Designing a nanobody against a Bacillales ThuA domain protein

The target is a ThuA domain-containing protein from Bacillales, possibly a single domain of it, with this sequence: MTKYVGNGGSWLAWHSGLASFPVEGAYIKMLKGYFLYHPEKLHLVHYKAFANNSVLPSTTSFEIVDEHYFVHCDSENTNVFLYSESIDGQSAAGWSHSFGEGKVCCLTPAHNKEGLLNEEFLEILRNCVNWLILR

The site is a mostly helical surface that mixes hydrophobic and polar side chains. The binder is a nanobody that starts from this sequence: EVQLVESGGGLVQPGGSLRLSCAASDYLDDFILMGWYRQAPGKGREFVAAIFLNGGTLYADSVKGRFTISRDNSKNTVYLQMNSLRAEDTAVYYCAALGLSPYGEQYWGQGTQVTVSS

A model of the two together, with the target as the first chain:
């Protein structure tokens, strides 16, 4: 997997894909972040997305009832463009970077269909796919 | 067990048009995005177009303005209208979908041949 991305492949790690591997594995080092925990109950989560020169053309925010994923993120070595906040705290929620000749984008939203159908999230996802594949 | 079945490929002259269809075995609203890739002989698979659940679209620069992706939920089908076809559009065209699930399962069709030739 990391060899594919290093050779110019594109990778989207999404929600539970952030939780599936040991912290010290090559996959987690490629992602530059990993899952820490989530509360047992879904909560209203506020997401703030910030425009940058690569992935997102505009700043926006939205709210969904979600499984609030808290992650560690190597923010000095990746581009964090999405943050999350709920009654349980704050976390990085979307980040992107180059890996060898390839690209990696990671997103924590969303656990359920209602979150995945949120228009602001879908626009963020579309911009991520555009950056991963077309830019 | 999602299945994607492409149809509508064929032989066409330069400047001609074709419409590809991708029939899905599940409702289209079960995919967060669907799209088309193509692969010419001896080359890697190349992105062509995608349509998202909210109707947003993406196109490769090489097809922008000539190809249009659309969806018809009543027929569980995604279409690729290909106009002003060129020889370099000759390829096997694959339908692809990304599942509306936290695991993001990918699904691929078997492909349909498009040949643009005099």
């Amino acid at each position: 997997m990391t060899k594919y991305v290093g050779n110019g492949g594109s990778w989207l790690a999404w929600h539970s894909g952030l939780a599936s591997f040991p912290v010290e594995g090559a996959y987690i080092k490629m992602l530059k972040g990993y899952f820490l925990y989530h509360p047992e109950k879904l909560h209203l989560v506020h997401y703030k997305a910030f425009a940058n020169n690569s992935v997102l053309p505009s700043t926006t925010s939205f709210e969904i009832v979600d499984e609030h994923y808290f992650v560690h993120c190597d923010s000095e070595n990746t581009n964090v463009f999405l943050y999350s906040e709920s009654i349980d705290g704050q976390s990085a929620a979307g980040w992107s970077h180059s890996f060898g000749e390839g690209k990696v984008c990671c997103l924590t939203p969303a656990h359920n269909k209602e979150g995945l159908l949120n228009e602001e999230f879908l626009e963020i996802l579309r911009n991520c796919v555009n950056w991963l594949i077309l830019r | 067990e999602v299945q994607l079945v492409e149809s509508g490929g064929g032989l066409v002259q330069p400047g001609g048009s074709l419409r590809l269809s991708c029939a899905a075995s599940d409702y289209l609203d079960d995919f967060i995005l669907m799209g088309w890739y193509r692969q010419a002989p001896g080359k890697g698979r190349e992105f062509v177009a995608a349509i998202f659940l909210n109707g947003g679209t993406l196109y490769a620069d090489s097809v922008k303005g000539r190809f249009t992706i659309s969806r018809d939920n009543s027929k569980n089908t995604v279409y690729l209208q290909m106009n002003s076809l060129r020889a370099e559009d000759t390829a096997v065209y694959y339908c692809a979908a990304l599942g509306l699930s936290p695991y993001g399962e990918q699904y691929w069709g078997q492909g349909t041949q498009v040949t643009v030739s005099s």

Numbering runs sequentially along each chain, not by an antibody scheme, and all mutations are in the binder, whose three binding loops are CDR1, CDR2 and CDR3. Every structure and outcome here is computed, and no binding has been measured. Each step is compared with the baseline, the best design so far.

What happens when Ile32His in CDR1, Leu53Phe in CDR2 and Leu100Tyr in CDR3 arrive together? The variant is far inferior by the score and is set aside. In the baseline, Ile32 lies against target Trp14, Leu122 and Leu125, Leu53 against target Leu117, and Leu100 against target Lys113 and Leu116. The variant has no reliable placement, so it is only an inference that rings fit these spots less well than aliphatic chains.

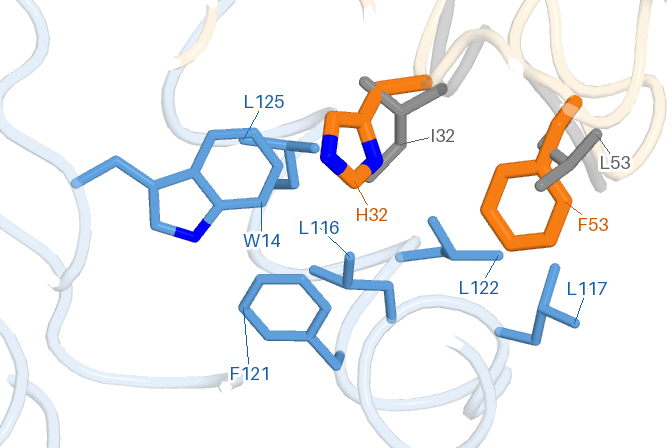
Ile32His and Leu53Phe are overlaid on the earlier pose near target Trp14, Leu117 and Leu122, with old side chains gray, new ones orange and target residues blue. Dashes in these pictures mark polar contacts in a single prediction; the text counts only contacts that most of the models share.

How do Asp30Glu and Leu33Arg in CDR1 fare alongside Leu100Gly? They bring a large predicted loss, and the binding position becomes uncertain. Asp30 has no stable partner in the baseline, while Leu33 grazes target Val129. Arginine may put a charge beside that nonpolar residue, and glycine removes the side chain that meets target Lys113 and Leu116.

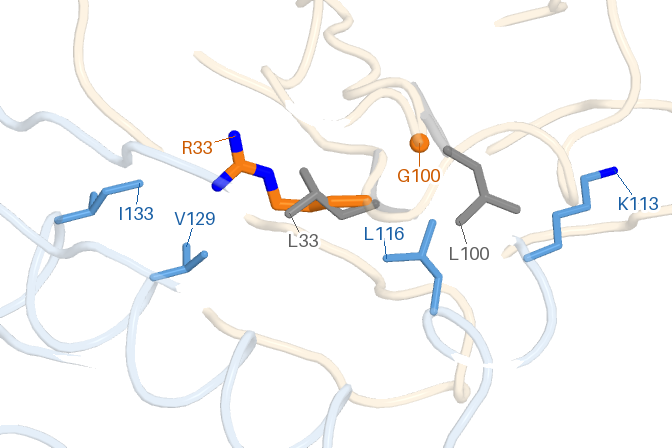
Leu100Gly and Leu33Arg are overlaid on the earlier pose near target Lys113, Leu116, Val129 and Ile133.

What comes of pairing Phe52Leu with Leu53Tyr in CDR2? The pair is predicted to be very harmful. Baseline Phe52 spans target Leu125, Arg126 and Val129, whereas the variant cannot be placed with confidence. Leucine may cover that stretch of helix less fully, and tyrosine may be too bulky beside target Leu117.

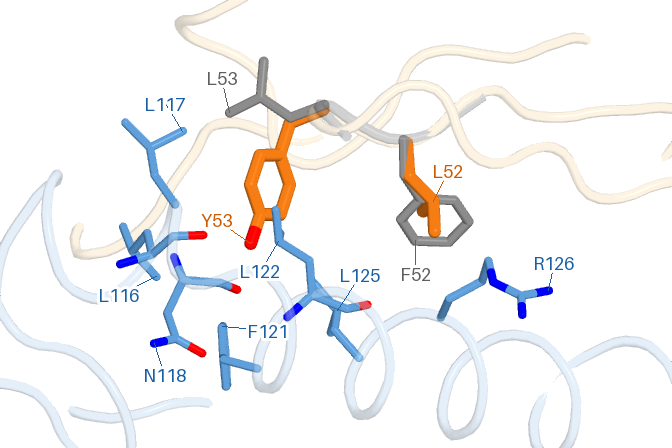
Phe52Leu and Leu53Tyr are overlaid on the earlier pose near target Leu117, Leu125 and Arg126.

How does Phe52Val do with Gly104Ala in CDR3? It is inferior by the score, and its orientation is unresolved. Valine probably lacks the reach of the ring it replaces. Gly104 only brushes target Trp14, but adding a methyl group could also restrict the loop.

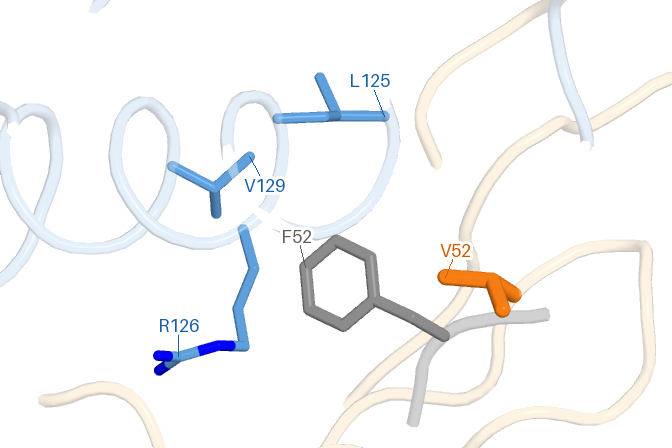
Phe52Val is shown with target Leu125, Arg126 and Val129.

What is the effect of Leu33Ile together with Tyr59Lys in CDR2? This step is a predicted gain, and both mutations enter the baseline. Where Leu33 grazes target Val129, Ile33 rests against target Leu125, which suggests that branching nearer the backbone suits this spot. Position 59 makes only glancing contact with target Leu134 either way, though its contribution cannot be separated out.

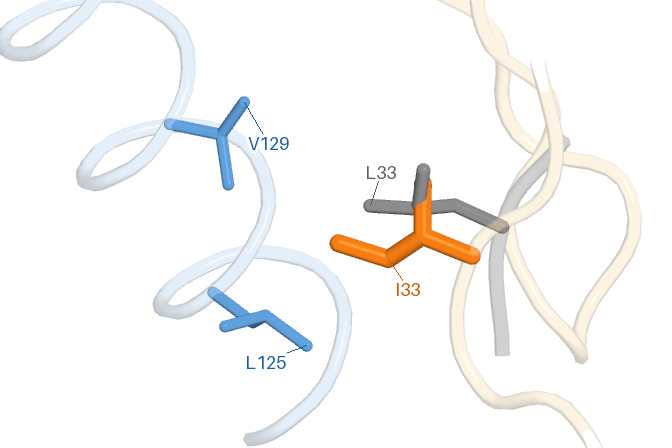
Leu33Ile is shown with target Leu125 and Val129.

What follows from Ile32Tyr plus Leu98Met and Gly99Glu in CDR3? The set is predicted to be harmful and is not kept. Tyr32 retains target Trp14 and Leu125 but loses the contacts that isoleucine makes with target Leu116 and Leu122, so a larger side chain need not touch more. The faint contacts of Leu98 with target Leu12 and Gly99 with target Trp14 also fade.

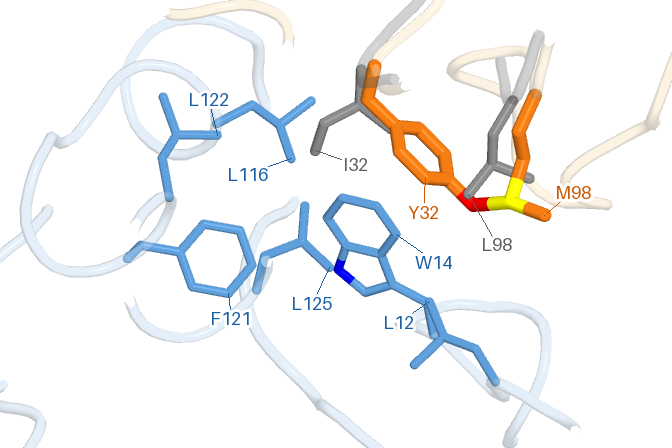
Ile32Tyr and Leu98Met appear with target Leu12, Trp14, Leu116, Leu122 and Leu125.

How does the design respond to Leu53Ile and Gly56Lys in CDR2 with Tyr103Ala in CDR3? It is superior by the score, so all three carry forward. Ile53 keeps target Leu117 and adds target Leu122. Gly56 has no lasting contact, but Lys56 forms a salt bridge with target Glu123 and lies along target Arg126. Position 103 touches the target only lightly before and after. The added packing and charge pairing are plausible causes, though neither is tested alone.

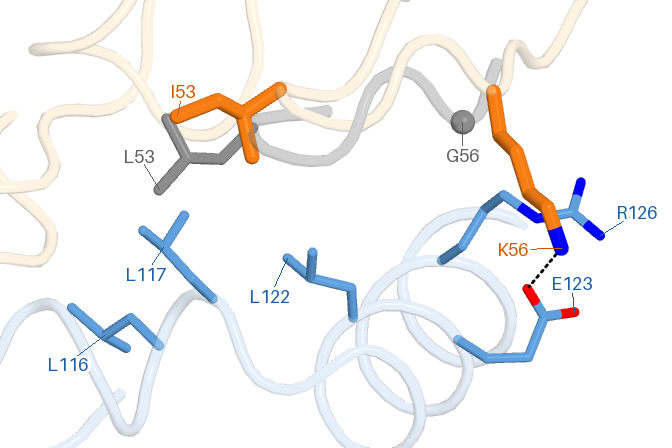
Leu53Ile and Gly56Lys appear with target Leu117, Leu122, Glu123 and Arg126.

What do Asp30Glu, Ile32Glu and Ile33Thr, all in CDR1, do? The result is a large predicted loss with no dependable pose. Asp30 merely skims target Lys113, but both isoleucines meet target Leu125, and Ile32 also covers target Trp14 and Leu122. Burying a carboxylate and a hydroxyl there would probably cost their favorable interactions with water.

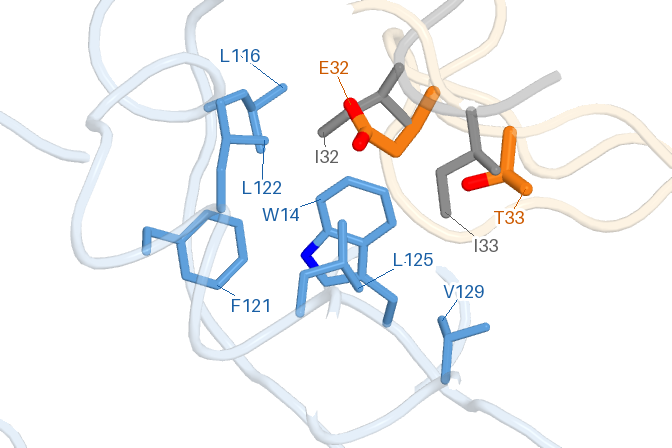
Ile32Glu and Ile33Thr are drawn with target Trp14, Leu122, Leu125 and Val129.

Where do Ile33Asp, Ile53Phe and the CDR3 mutation Ser101Arg lead? They give a predicted loss. Asp33 trades target Leu125 for a salt bridge with target Arg126, Phe53 keeps target Leu117 but swaps target Leu122 for Leu116, and position 101 remains without a partner. The binder shifts, and its Tyr37 gains hydrogen bonds to target Arg126 and Asn130. Meanwhile Ile32 loses target Leu122, framework Phe47 loses target Ile133, and Phe52 loses target Leu125. The new polar bonds apparently do not repay the lost packing.

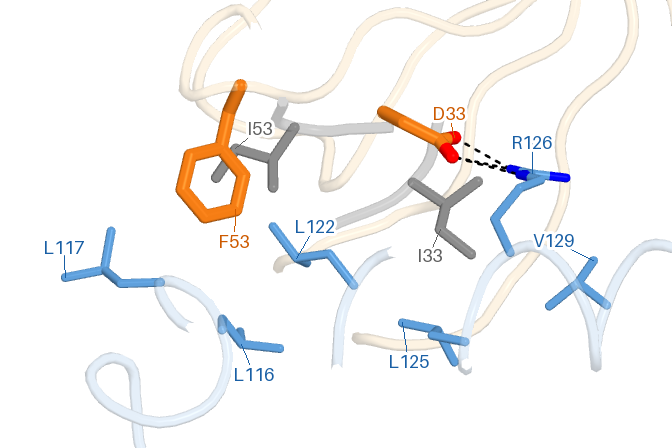
Ile53Phe and Ile33Asp are drawn with target Leu116, Leu117, Leu125 and Arg126.

What if Ile33Leu is combined with Phe52Glu and Thr57Asp in CDR2? The design is far inferior by the score and has no trustworthy placement. In the baseline, Ile33 and Phe52 both meet target Leu125, and Thr57 makes a backbone hydrogen bond with target Arg126. Acids might seem suited to that arginine, but glutamate likely cannot replace the ring's nonpolar surface.

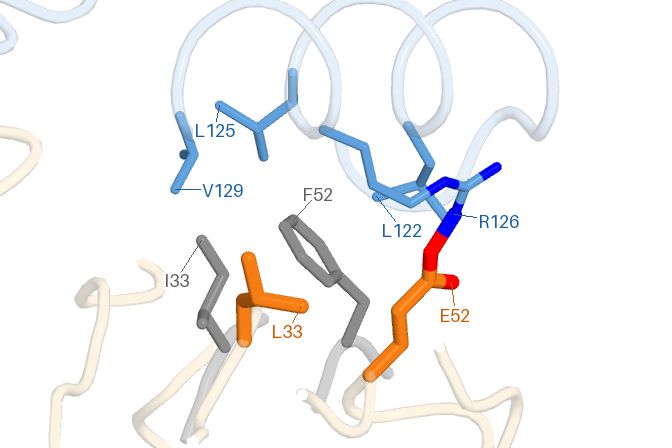
Phe52Glu and Ile33Leu are shown with target Leu122, Leu125, Arg126 and Val129.

How do Ile32Met, Ile53Leu and Lys56Tyr compare with the baseline? They are predicted to be strongly harmful, and the pose is left in doubt. Tyrosine cannot reproduce the salt bridge from Lys56 to target Glu123. The other two mutations stay hydrophobic but reshape side chains that meet target Leu122, which may also matter.

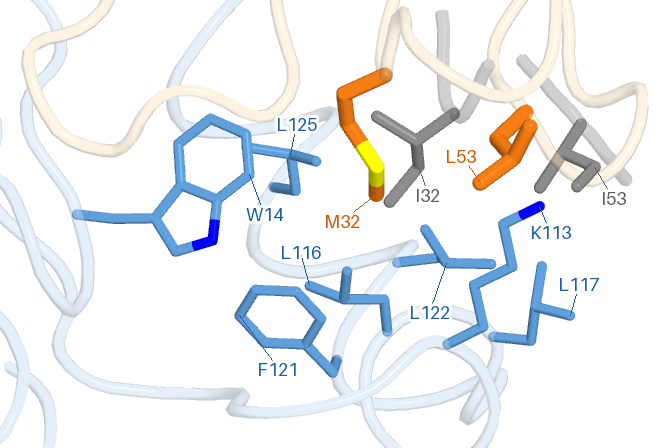
Ile32Met and Ile53Leu are shown with target Trp14, Leu117, Leu122 and Leu125.

What results from Phe52Gln with Leu100Met? The predicted loss is large. Gln52 hydrogen bonds to the backbone of target Leu122 and leans on that residue and target Arg126, but gives up target Leu125 and Val129. Met100 keeps target Leu116 and adds target Lys113. Lost hydrophobic cover at position 52 therefore looks the likelier cause.

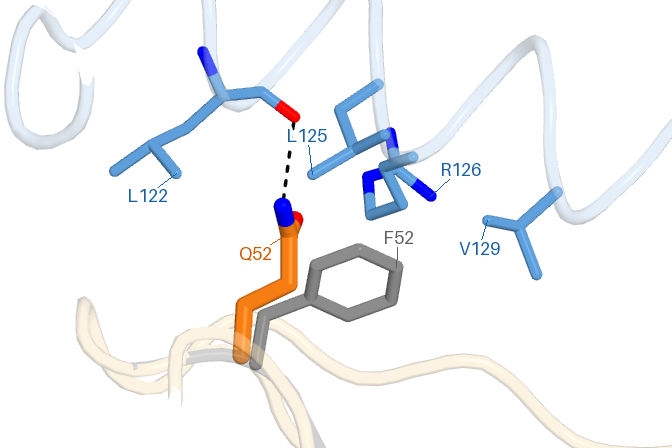
Phe52Gln appears with target Leu122, Leu125, Arg126 and Val129.

How do Pro102Ser and Ala103Arg in CDR3 turn out? They are predicted to be helpful, and both join the baseline. Pro102 has no persistent contact at this stage, whereas Ser102 sits against target Trp14 and His15 and hydrogen bonds to the backbone of target Ala110. Removing proline's constraint may let the loop settle there. Ala103 brushes target Trp14, Ser16 and Leu116, Arg103 brushes only the serine, and binder Leu98 loses its packing against target Trp14.

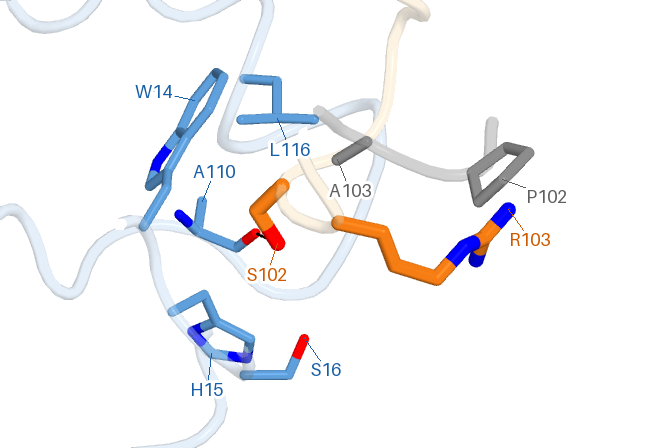
Pro102Ser and Ala103Arg appear with target Trp14, His15, Ser16 and Ala110.

What happens with Ile33Phe and Ile53Ala? This variant is far inferior by the score, with no clear binding position. Ile33 now only grazes target Leu125 and Val129, yet there may be no room for a ring. Alanine is probably too short to reach target Leu117 and Leu122 as Ile53 does.

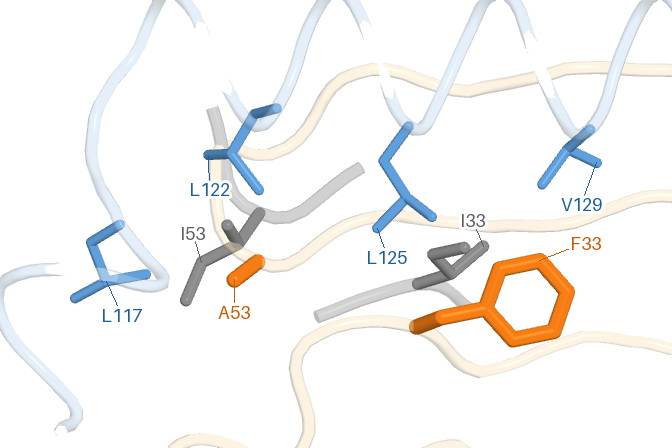
Ile33Phe and Ile53Ala are drawn with target Leu117, Leu122, Leu125 and Val129.

What do Phe52Tyr and Asn54Leu in CDR2 bring? They bring a large predicted loss and an uncertain pose. Asn54 rests on target Leu122 and makes a hydrogen bond to target Glu119 that a leucine side chain cannot supply. Tyrosine's hydroxyl may also sit poorly where Phe52 meets target Leu125 and Val129.

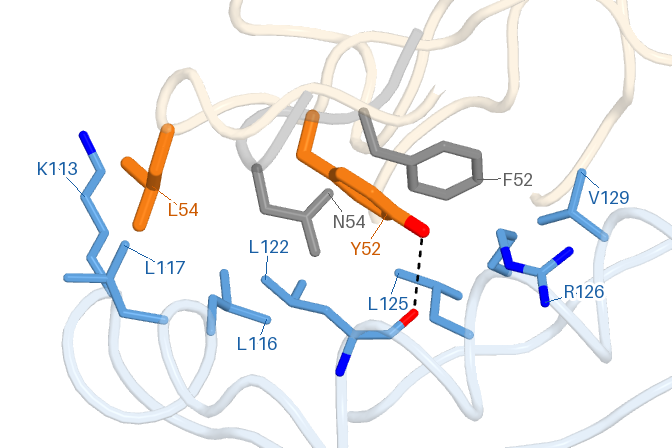
Phe52Tyr and Asn54Leu are drawn with target Leu122, Leu125, Arg126 and Val129.

The best design overall carries Leu33Ile, Leu53Ile, Gly56Lys, Tyr59Lys, Pro102Ser and Tyr103Arg. It is far superior to the start by the score, and its interface is predicted with confidence. Its sequence is: EVQLVESGGGLVQPGGSLRLSCAASDYLDDFIIMGWYRQAPGKGREFVAAIFINGKTLKADSVKGRFTISRDNSKNTVYLQMNSLRAEDTAVYYCAALGLSSRGEQYWGQGTQVTVSS

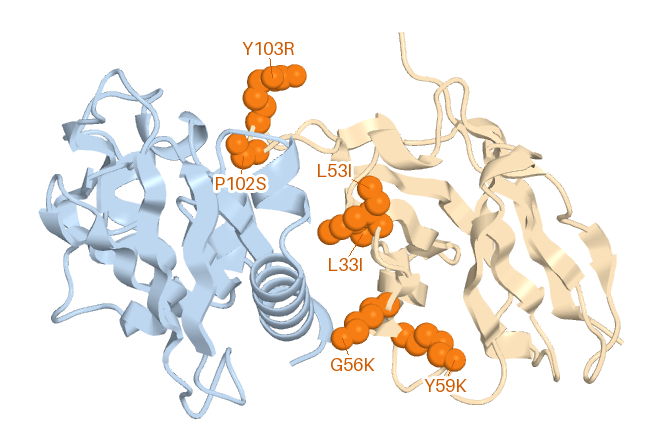
The whole final complex shows the target in pale blue and the binder in pale orange, with side chains that differ from the start as orange spheres.

The predictions favor a closely fitted hydrophobic center: binder Ile32 against target Trp14, Leu116, Leu122 and Leu125, Phe52 across target Leu125, Arg126 and Val129, and Ile53 on target Leu117 and Leu122, with isoleucine nearby at binder position 33. Binder Phe47, Leu58 and Leu100 extend that packing. Around it, they favor polar groups with specific partners: Asn54 with target Glu119, a positive Lys56 with target Glu123, Thr57 in a backbone hydrogen bond with target Arg126, and a small Ser102 with the backbone of target Ala110.

Because the mutations come in groups, advice on any single position is an inference. Within that limit, the predictions disfavor replacing Ile32 or Phe52 even with similar residues, putting charges or rings at position 33, using an aromatic or very small side chain at 53, and trading central hydrophobic packing for new polar bonds.